# Nanobody mutations against competence protein ComEA

The target was competence protein ComEA from an Acidobacteriota bacterium, possibly a single domain of it.

Target sequence: MAANGAQGTDEEWNQILEYLDKNYSLIPVNKGDAKQLASTLDVSAATAEAIVKYRDEHGSFTAIDDLKKVPGLDPATVDARRDRFVF

Starting nanobody, numbered sequentially along the chain: QVQLVESGGGVVQAGGSLRLSCAASGSIRRIILMAWYRQAPGNVRRLVAAIIVPENKTIYEDSVRGRFTISRDNAENTVSLQMNSLKPEDTAIYYCNVYPNLGGRVRRLDSWGQGTQVTVSS

Computed backbone of the complex, before any changes:
């Protein structure tokens, strides 16, 4: 979207801002609820619920490697977003 | 507290050039987008150009494409707008703004600077 050099119409500008929020928002893995995690990580509701369940059972995440232990969360997804996590 | 200070405006004849500069001061972390807007008399403030910082990609409104160039200085937290082949229709107050992470989201600052007036005479 941003790569196509789109003009600044209200509609096109809103699409660019949505793209930026999707790709550059921070992911609050300890404070976010399942809905926020699904949205910011761009994962299924089931995967987001698994993250919340894991932290409820094992305590707050402290590092990227802790996230890779969550059942159903693809380690590649974690690596692709590594700069966006907030612990 | 973040302040935005625009400079470089002035009065030029059609066909002339100006270079605008924007300094963002205060505690700003992780700027995702830097943008220039303009507001002509009786009109709303509208986007002129933007740069997506992590992708180093530029966006221009159609009327300025090929004439205006947005750029940023990585070391100085500044954004500039080189305006060439100026037309009377470019007459406006020019404002900058930035989109950092605010509360985790990518959001424009709520505040604006005073702007810098550009007046292009025919």
């Amino acid at each position: 979207m941003a790569a196509n050099g789109a003009q600044g119409t209200d509609e096109e500008w809103n699409q660019i801002l949505e793209y930026l929020d999707k790709n550059y928002s921070l992911i609050p893995v300890n404070k976010g609820d399942a809905k926020q995690l699904a949205s910011t990580l761009d994962v299924s509701a089931a995967t987001a619920e698994a993250i919340v369940k894991y932290r409820d059972e094992h305590g707050s995440f402290t590092a990227i490697d802790d996230l890779k232990k969550v059942p159903g969360l693809d380690p590649a997804t974690v690596d692709a977003r590594r700069d966006r996590f907030v612990f | 507290q973040v302040q935005l200070v625009e400079s470089g405006g002035g009065v030029v004849q059609a066909g002339g050039s100006l270079r605008l500069s924007c300094a963002a001061s205060g505690s700003i972390r992780r700027i995702i987008l830097m943008a220039w807007y303009r507001q002509a008399p009786g009109n709303v403030r509208r986007l002129v150009a933007a740069i997506i910082v992590p992708e180093n990609k530029t966006i221009y409104e159609d009327s300025v494409r090929g004439r205006f160039t947005i750029s940023r200085d990585n070391a100085e937290n500044t954004v500039s707008l080189q305006m060439n082949s100026l037309k009377p229709e470019d007459t406006a107050i020019y404002y900058c703004n930035v989109y950092p992470n605010l509360g985790g989201r990518v959001r424009r600052l709520d505040s604006w600077g005073q702007g810098t007036q550009v007046t292009v005479s025919s």

All structures and binding changes described here are computed predictions, and none was checked by measurement.

## R30G + P54F + N101T

The first candidate, R30G + P54F + N101T, gave a large predicted loss against the starting design. All three original residues had met the target's Tyr24: Arg30 and Asn101 hydrogen-bonded to its backbone, and Pro54 lay against it. Asn101 also touched target Leu26. The candidate could not be placed reliably on the target, so no mutation could be singled out, and the starting design remained the running best.

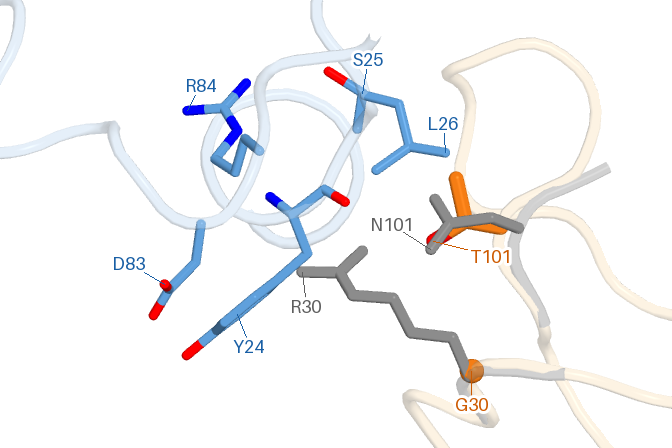
R30G and N101T laid onto the earlier pose near target Tyr24, Ser25 and Leu26, with old side chains gray, new ones orange and target residues blue. The close-ups each come from a single predicted structure, whose polar contacts are dashed; a bond that most other predictions lack is treated as absent in the text.

## Y99T + G104D

Y99T + G104D was predicted to diminish binding sharply. In CDR3, Tyr99 had rested against the target's Trp13 and Leu17, while Gly104 made a backbone hydrogen bond with target Leu26. No dependable complex emerged. Threonine may have been too short to replace the ring, or aspartate's charge may have been unwelcome beside leucine.

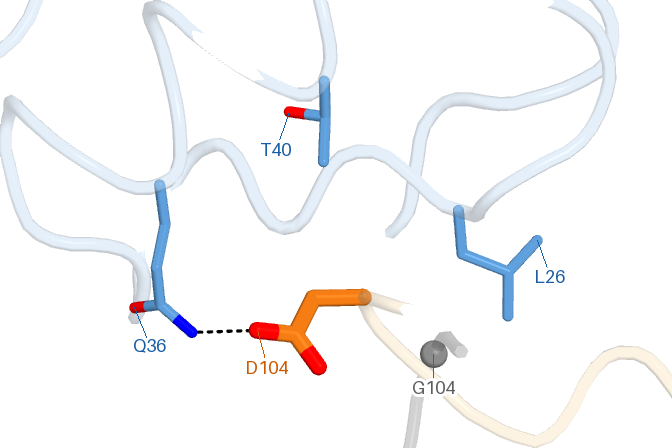
G104D with target Leu26, Gln36 and Thr40.

## T58L + Y99M

A large predicted loss followed T58L + Y99M. Thr58 in CDR2 had no persistent target contact, whereas methionine replaced the ring lying against target Trp13 and Leu17. The binding arrangement was again uncertain. Tyr99 was a plausible common cause of this loss and the previous one, but it was never changed alone.

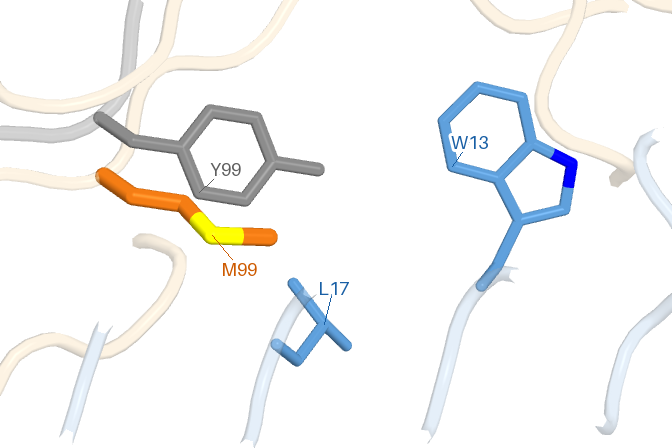
Y99M with target Trp13 and Leu17.

## K57L

K57L, in CDR2, produced a predicted loss. Lys57 had made no lasting contact, and leucine reached Ala3 near the target's N-terminus. The contacts did not explain why an added hydrophobic touch fared worse. The starting design stayed in place.

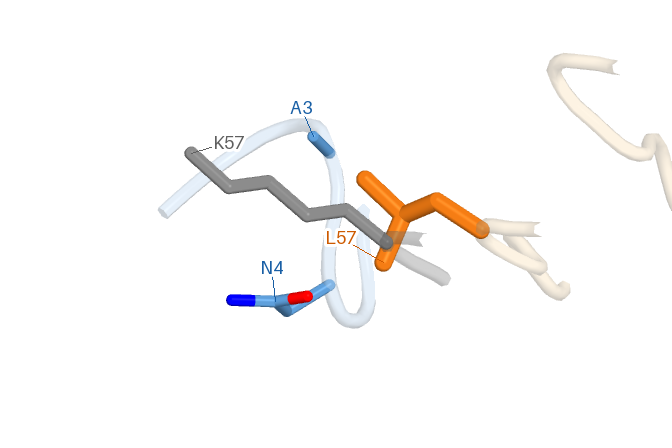
K57L with target Ala3 and Asn4.

## I32V + G104W + V106I

I32V + G104W + V106I was predicted to boost binding and became the running best. Trp104 kept glycine's backbone bond to target Leu26, added one to Ser25, and spread its side chain across the target's Ile27, Pro28, Gly32, Gln36, Leu37 and Thr40. A broad indole ring can bury surface that glycine leaves open.

The pose shifted as well. Binder residue 32, in CDR1, moved from target Tyr24 to Leu20. Residue 106 kept target Leu20 and its backbone bond to Asp21, but exchanged side-chain contact with Asp21 and Tyr24 for Ser25. The binder's Arg30 lost its bond to Tyr24, while Asn101 gained contact with target Ser25 and a bond to the Leu26 backbone. Tryptophan looked the likeliest contributor, though this candidate could not separate the three.

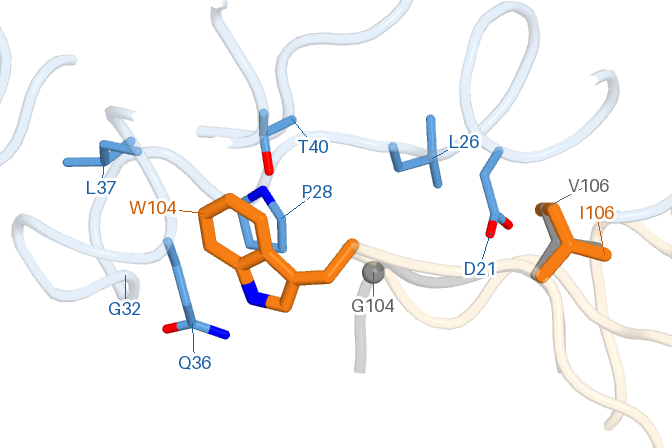
G104W and V106I, with the old binder laid onto the new pose, beside target Asp21, Leu26, Pro28, Gln36, Leu37 and Thr40.

## G103L + W104R

G103L + W104R brought a steep predicted loss. Gly103 had only grazed the target's Leu26 and Pro28, and leucine made firmer contact with Leu26. Arg104 touched target Pro28 and hydrogen-bonded to Gln36, but gave up tryptophan's backbone bonds and most of its patch. A flexible, charged chain was probably a poor substitute for the ring, although a cost from Leu103 could not be excluded.

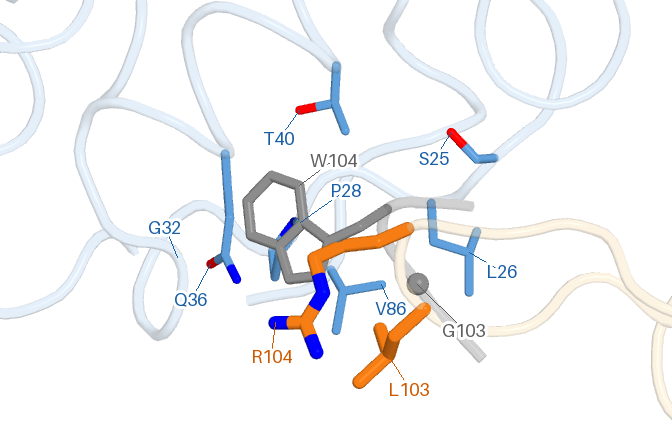
W104R and G103L with target Ser25, Leu26, Pro28, Gly32, Gln36 and Thr40.

## N101L

N101L was predicted to diminish binding. Asn101 in CDR3 had hydrogen-bonded to the backbone of target Tyr24 and Leu26 and touched Ser25 and Leu26. Leucine, similar in size but nonpolar, kept only the Leu26 contact. The binder's Trp104 also lost its bond to Ser25, and its Val32 and Ile52 slid from target Leu20 to Tyr24 and Tyr19, respectively. The amide appeared to help align this loop with the target's backbone.

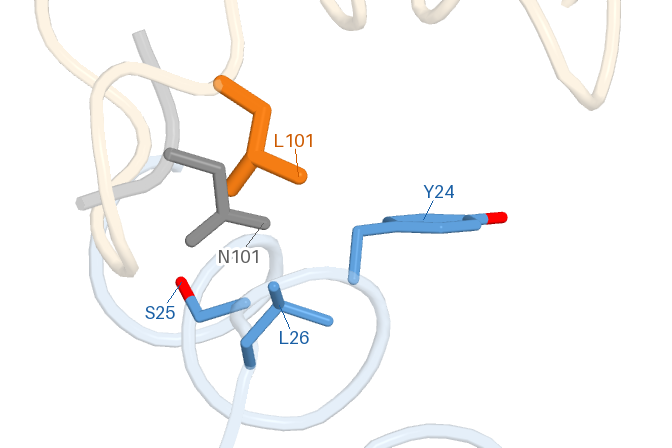
N101L with target Tyr24, Ser25 and Leu26.

## E55W + I59Y + R105L

The candidate E55W + I59Y + R105L showed a large predicted loss. Glu55 in CDR2 had both touched and hydrogen-bonded to the target's Tyr19 and Tyr24. Ile59 had met target Ile16, and Arg105 had lain against Asp21. With no trustworthy complex to inspect, the loss of a carboxylate suited to tyrosine hydroxyls was only one possible cause, alongside added bulk and a lost positive charge.

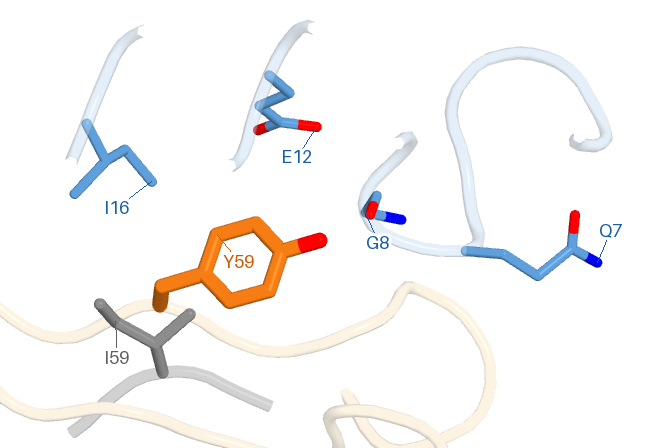
I59Y with target Gln7, Gly8, Glu12 and Ile16.

## I52V

I52V left predicted binding essentially unchanged. Ile52 in CDR2 had sat against target Leu20, whereas valine, one carbon smaller, merely brushed Ile16 and Leu20. That close fit apparently contributed little. The running best kept isoleucine.

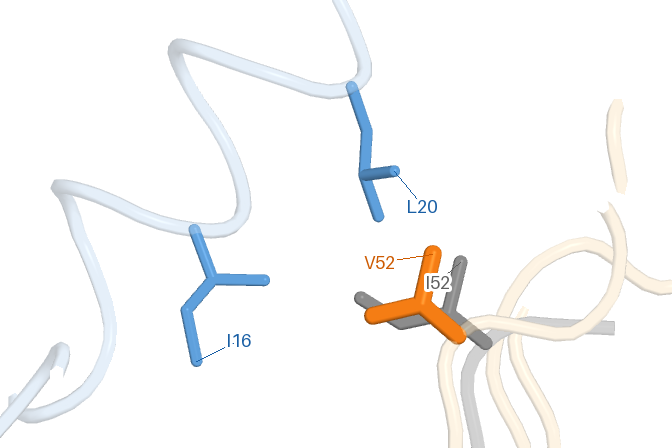
I52V with target Ile16 and Leu20.

## W104G

Reverting one residue with W104G caused a large predicted loss. Glycine made only faint contact with the target's Ser25, Leu26, Gln36 and Thr40, and the backbone bonds at this position disappeared. The pose shifted, bringing the binder's Val32 and Ile106 onto target Tyr24. This single mutation isolated the value of Trp104, whose ring probably both covered its patch and steadied the loop. Tryptophan stayed.

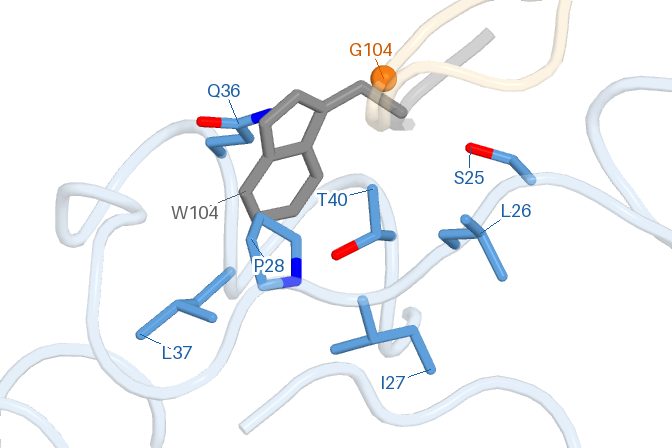
W104G with target Ser25, Leu26, Ile27, Pro28, Gln36, Leu37 and Thr40.

## V32I + G103W

V32I + G103W gave a predicted gain and took over as the running best. The restored Ile32 moved from target Leu20 back to Tyr24. Where Gly103 had scarcely reached the target, Trp103 lay against Leu26, Pro28 and Lys31. Proline rings and the aliphatic part of lysine are both good partners for an aromatic face.

The binder's Leu102 gained a backbone bond with target Leu26, and Ile106 reached Tyr24. Meanwhile, binder Asn101 lost its Ser25 contact and its bonds to the target backbone, so those were evidently dispensable in this arrangement. The gain belonged to the pair, as neither mutation was tried alone.

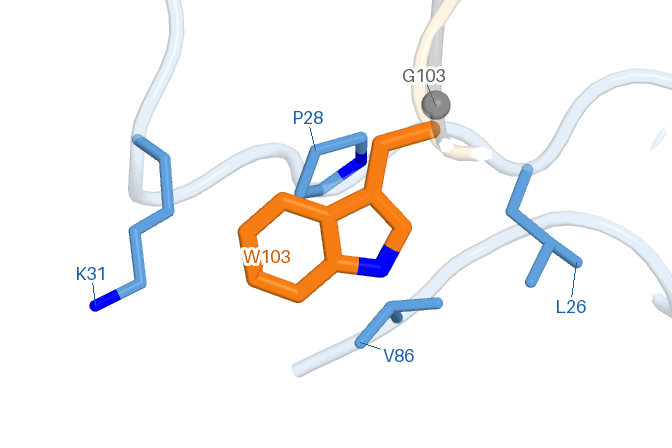
G103W with target Leu26, Pro28, Lys31 and Val86.

## A50V

A50V made no appreciable predicted difference. Both alanine and valine at this CDR2 position touched target Trp13. The extra methyl groups seemed to fit without finding a new partner, and Ala50 was retained.

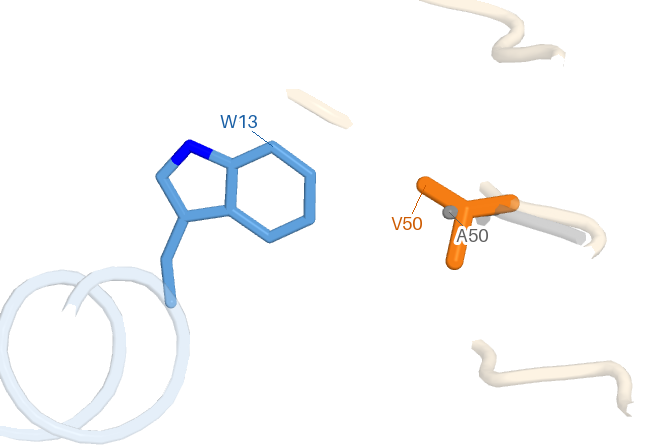
A50V with target Trp13.

## R105K

With R105K, predicted binding held about level. Arg105 in CDR3 had formed a salt bridge with target Asp21. Lysine stayed against that residue and kept the positive charge, but lost the bridge, which suggested that this particular pairing mattered little. Arginine remained in the running best.

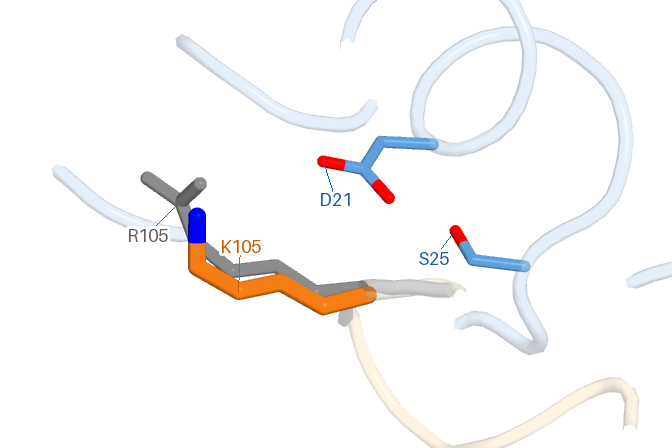
R105K with target Asp21 and Ser25.

## L33Y + W103F + W104Y

L33Y + W103F + W104Y was predicted to diminish binding greatly, and no convincing complex was obtained. Leu33 in CDR1 had contacted the target's Trp13 and Leu20. Tyrosine may have crowded that spot, or the smaller rings at binder positions 103 and 104 may have covered too little of the surface around target Pro28. The result therefore did not establish that only tryptophan would serve.

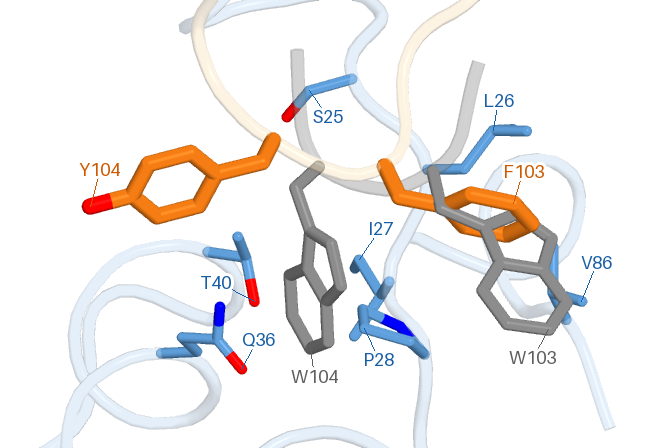
W104Y and W103F with target Ser25, Leu26, Ile27, Pro28, Gln36 and Thr40.

## I59N + W103E + W104G

Another large predicted loss came with I59N + W103E + W104G. Asn59 kept target Ile16 and added Trp13, while the binder's Tyr99 lost Trp13. Glu103 touched target Leu26 and Val86 but let go of Pro28 and Lys31, forming no salt bridge with the lysine. Gly104 retained only the backbone bond with Leu26. Removing Trp104 had already been costly by itself, so the effect of the other two mutations remained unclear.

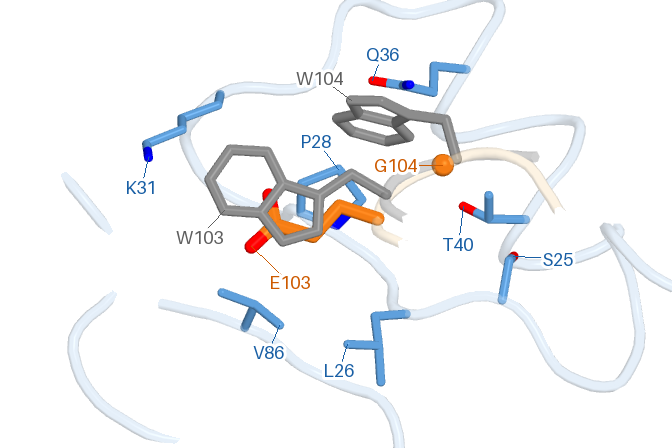
W104G and W103E with target Ser25, Leu26, Pro28, Lys31, Gln36, Thr40 and Val86.

## I106V

I106V, a return to the starting CDR3 residue, was predicted to boost binding and became the running best. Valine kept isoleucine's contacts with target Leu20 and Tyr24 and its backbone bond to Asp21. It no longer touched target Ser25, and the binder's Trp104 lost its bond to that serine. These losses did not account for a gain, though the smaller side chain may have eased a tight fit.

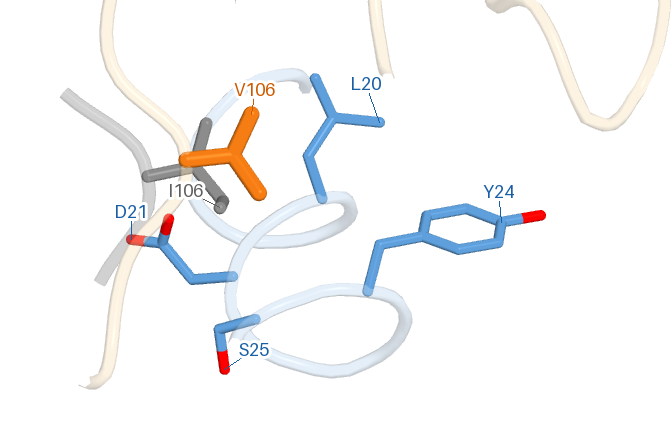
I106V with target Leu20, Asp21, Tyr24 and Ser25.

## R29K

R29K was neutral for predicted binding. Arg29 in CDR1 had just skimmed target Leu26, and lysine made no consistent contact, although the binder's Val106 picked up target Ser25. A charge-preserving swap at the rim would be expected to matter little, and it was not carried forward.

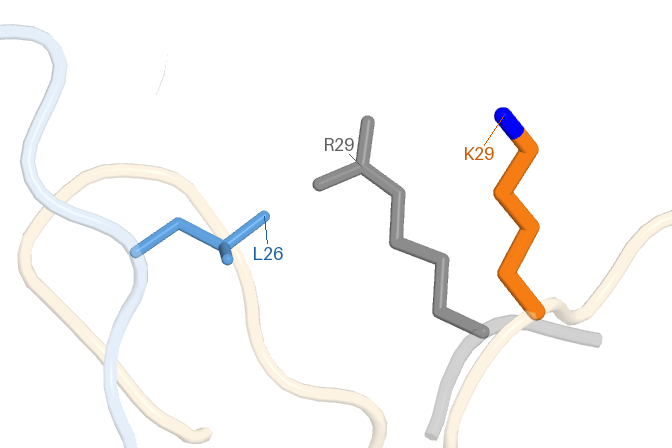
R29K with target Leu26.

## P54S + R105E

P54S + R105E resulted in a heavy predicted loss, leaving the running best unchanged. Pro54 had lain against target Tyr24, while Arg105 by then only brushed Asp21 and Ser25. The candidate's placement was unreliable. Serine may have loosened CDR2 and lost the ring contact, or glutamate may have been repelled by target Asp21.

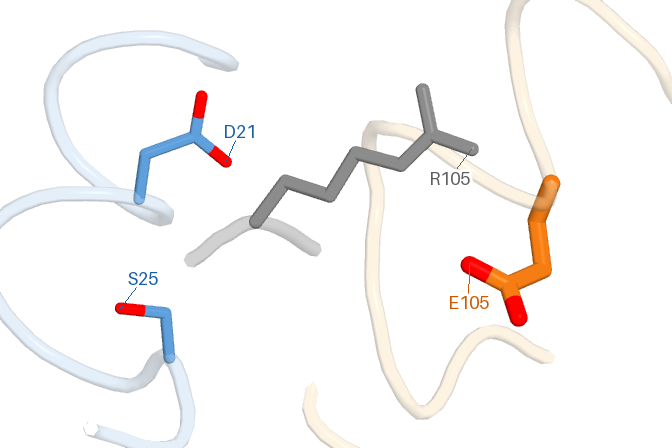
R105E laid onto the earlier pose beside target Asp21 and Ser25.

## The final design

The best design overall was the I106V candidate: QVQLVESGGGVVQAGGSLRLSCAASGSIRRIILMAWYRQAPGNVRRLVAAIIVPENKTIYEDSVRGRFTISRDNAENTVSLQMNSLKPEDTAIYYCNVYPNLWWRVRRLDSWGQGTQVTVSS

Because positions 32 and 106 had returned to their original residues, it differed from the start only by G103W + G104W. Together these gave a large predicted gain and a confidently modelled interface.

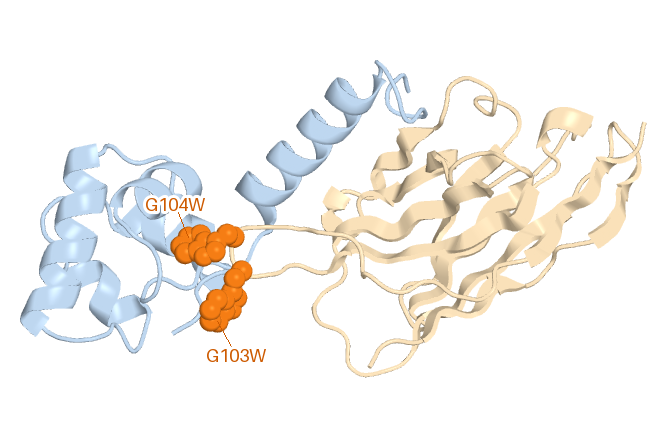
The final complex, with the target pale blue, the binder pale orange and side chains that differ from the start as orange spheres.

## What the predictions favor against ComEA

Above all, the predictions favored large aromatic side chains in CDR3. Trp104 had the most direct support and covered the target's Pro28, Gly32, Gln36, Leu37 and Thr40, while Trp103 covered Leu26, Pro28 and Lys31. Binder residues 102 and 104 tied the loop to target Leu26 through backbone hydrogen bonds. Valine was preferred over isoleucine at binder position 106, and asparagine over leucine at 101, although that comparison preceded Trp103.

The rest of the interface was largely hydrophobic, with its individual positions less well tested. The binder's Leu33, Leu47, Ile52, Ile59 and Tyr99 covered the target helix bearing Trp13, Ile16, Leu17 and Leu20, and its Ile32 and Pro54 met target Tyr24. Binder Glu55 accepted hydrogen bonds from target Tyr19 and Tyr24, and Arg107 formed a salt bridge with Asp21.

The clearest things to avoid were stripping the ring from binder position 104 and placing leucine at 57 or 101. Replacing Tyr99, Pro54 or Glu55, enlarging Leu33, or removing the positive charge at 105 also accompanied large predicted losses, but only in combination with other mutations. Conservative swaps at binder positions 29, 50, 52 and 105 were tolerated without a predicted gain.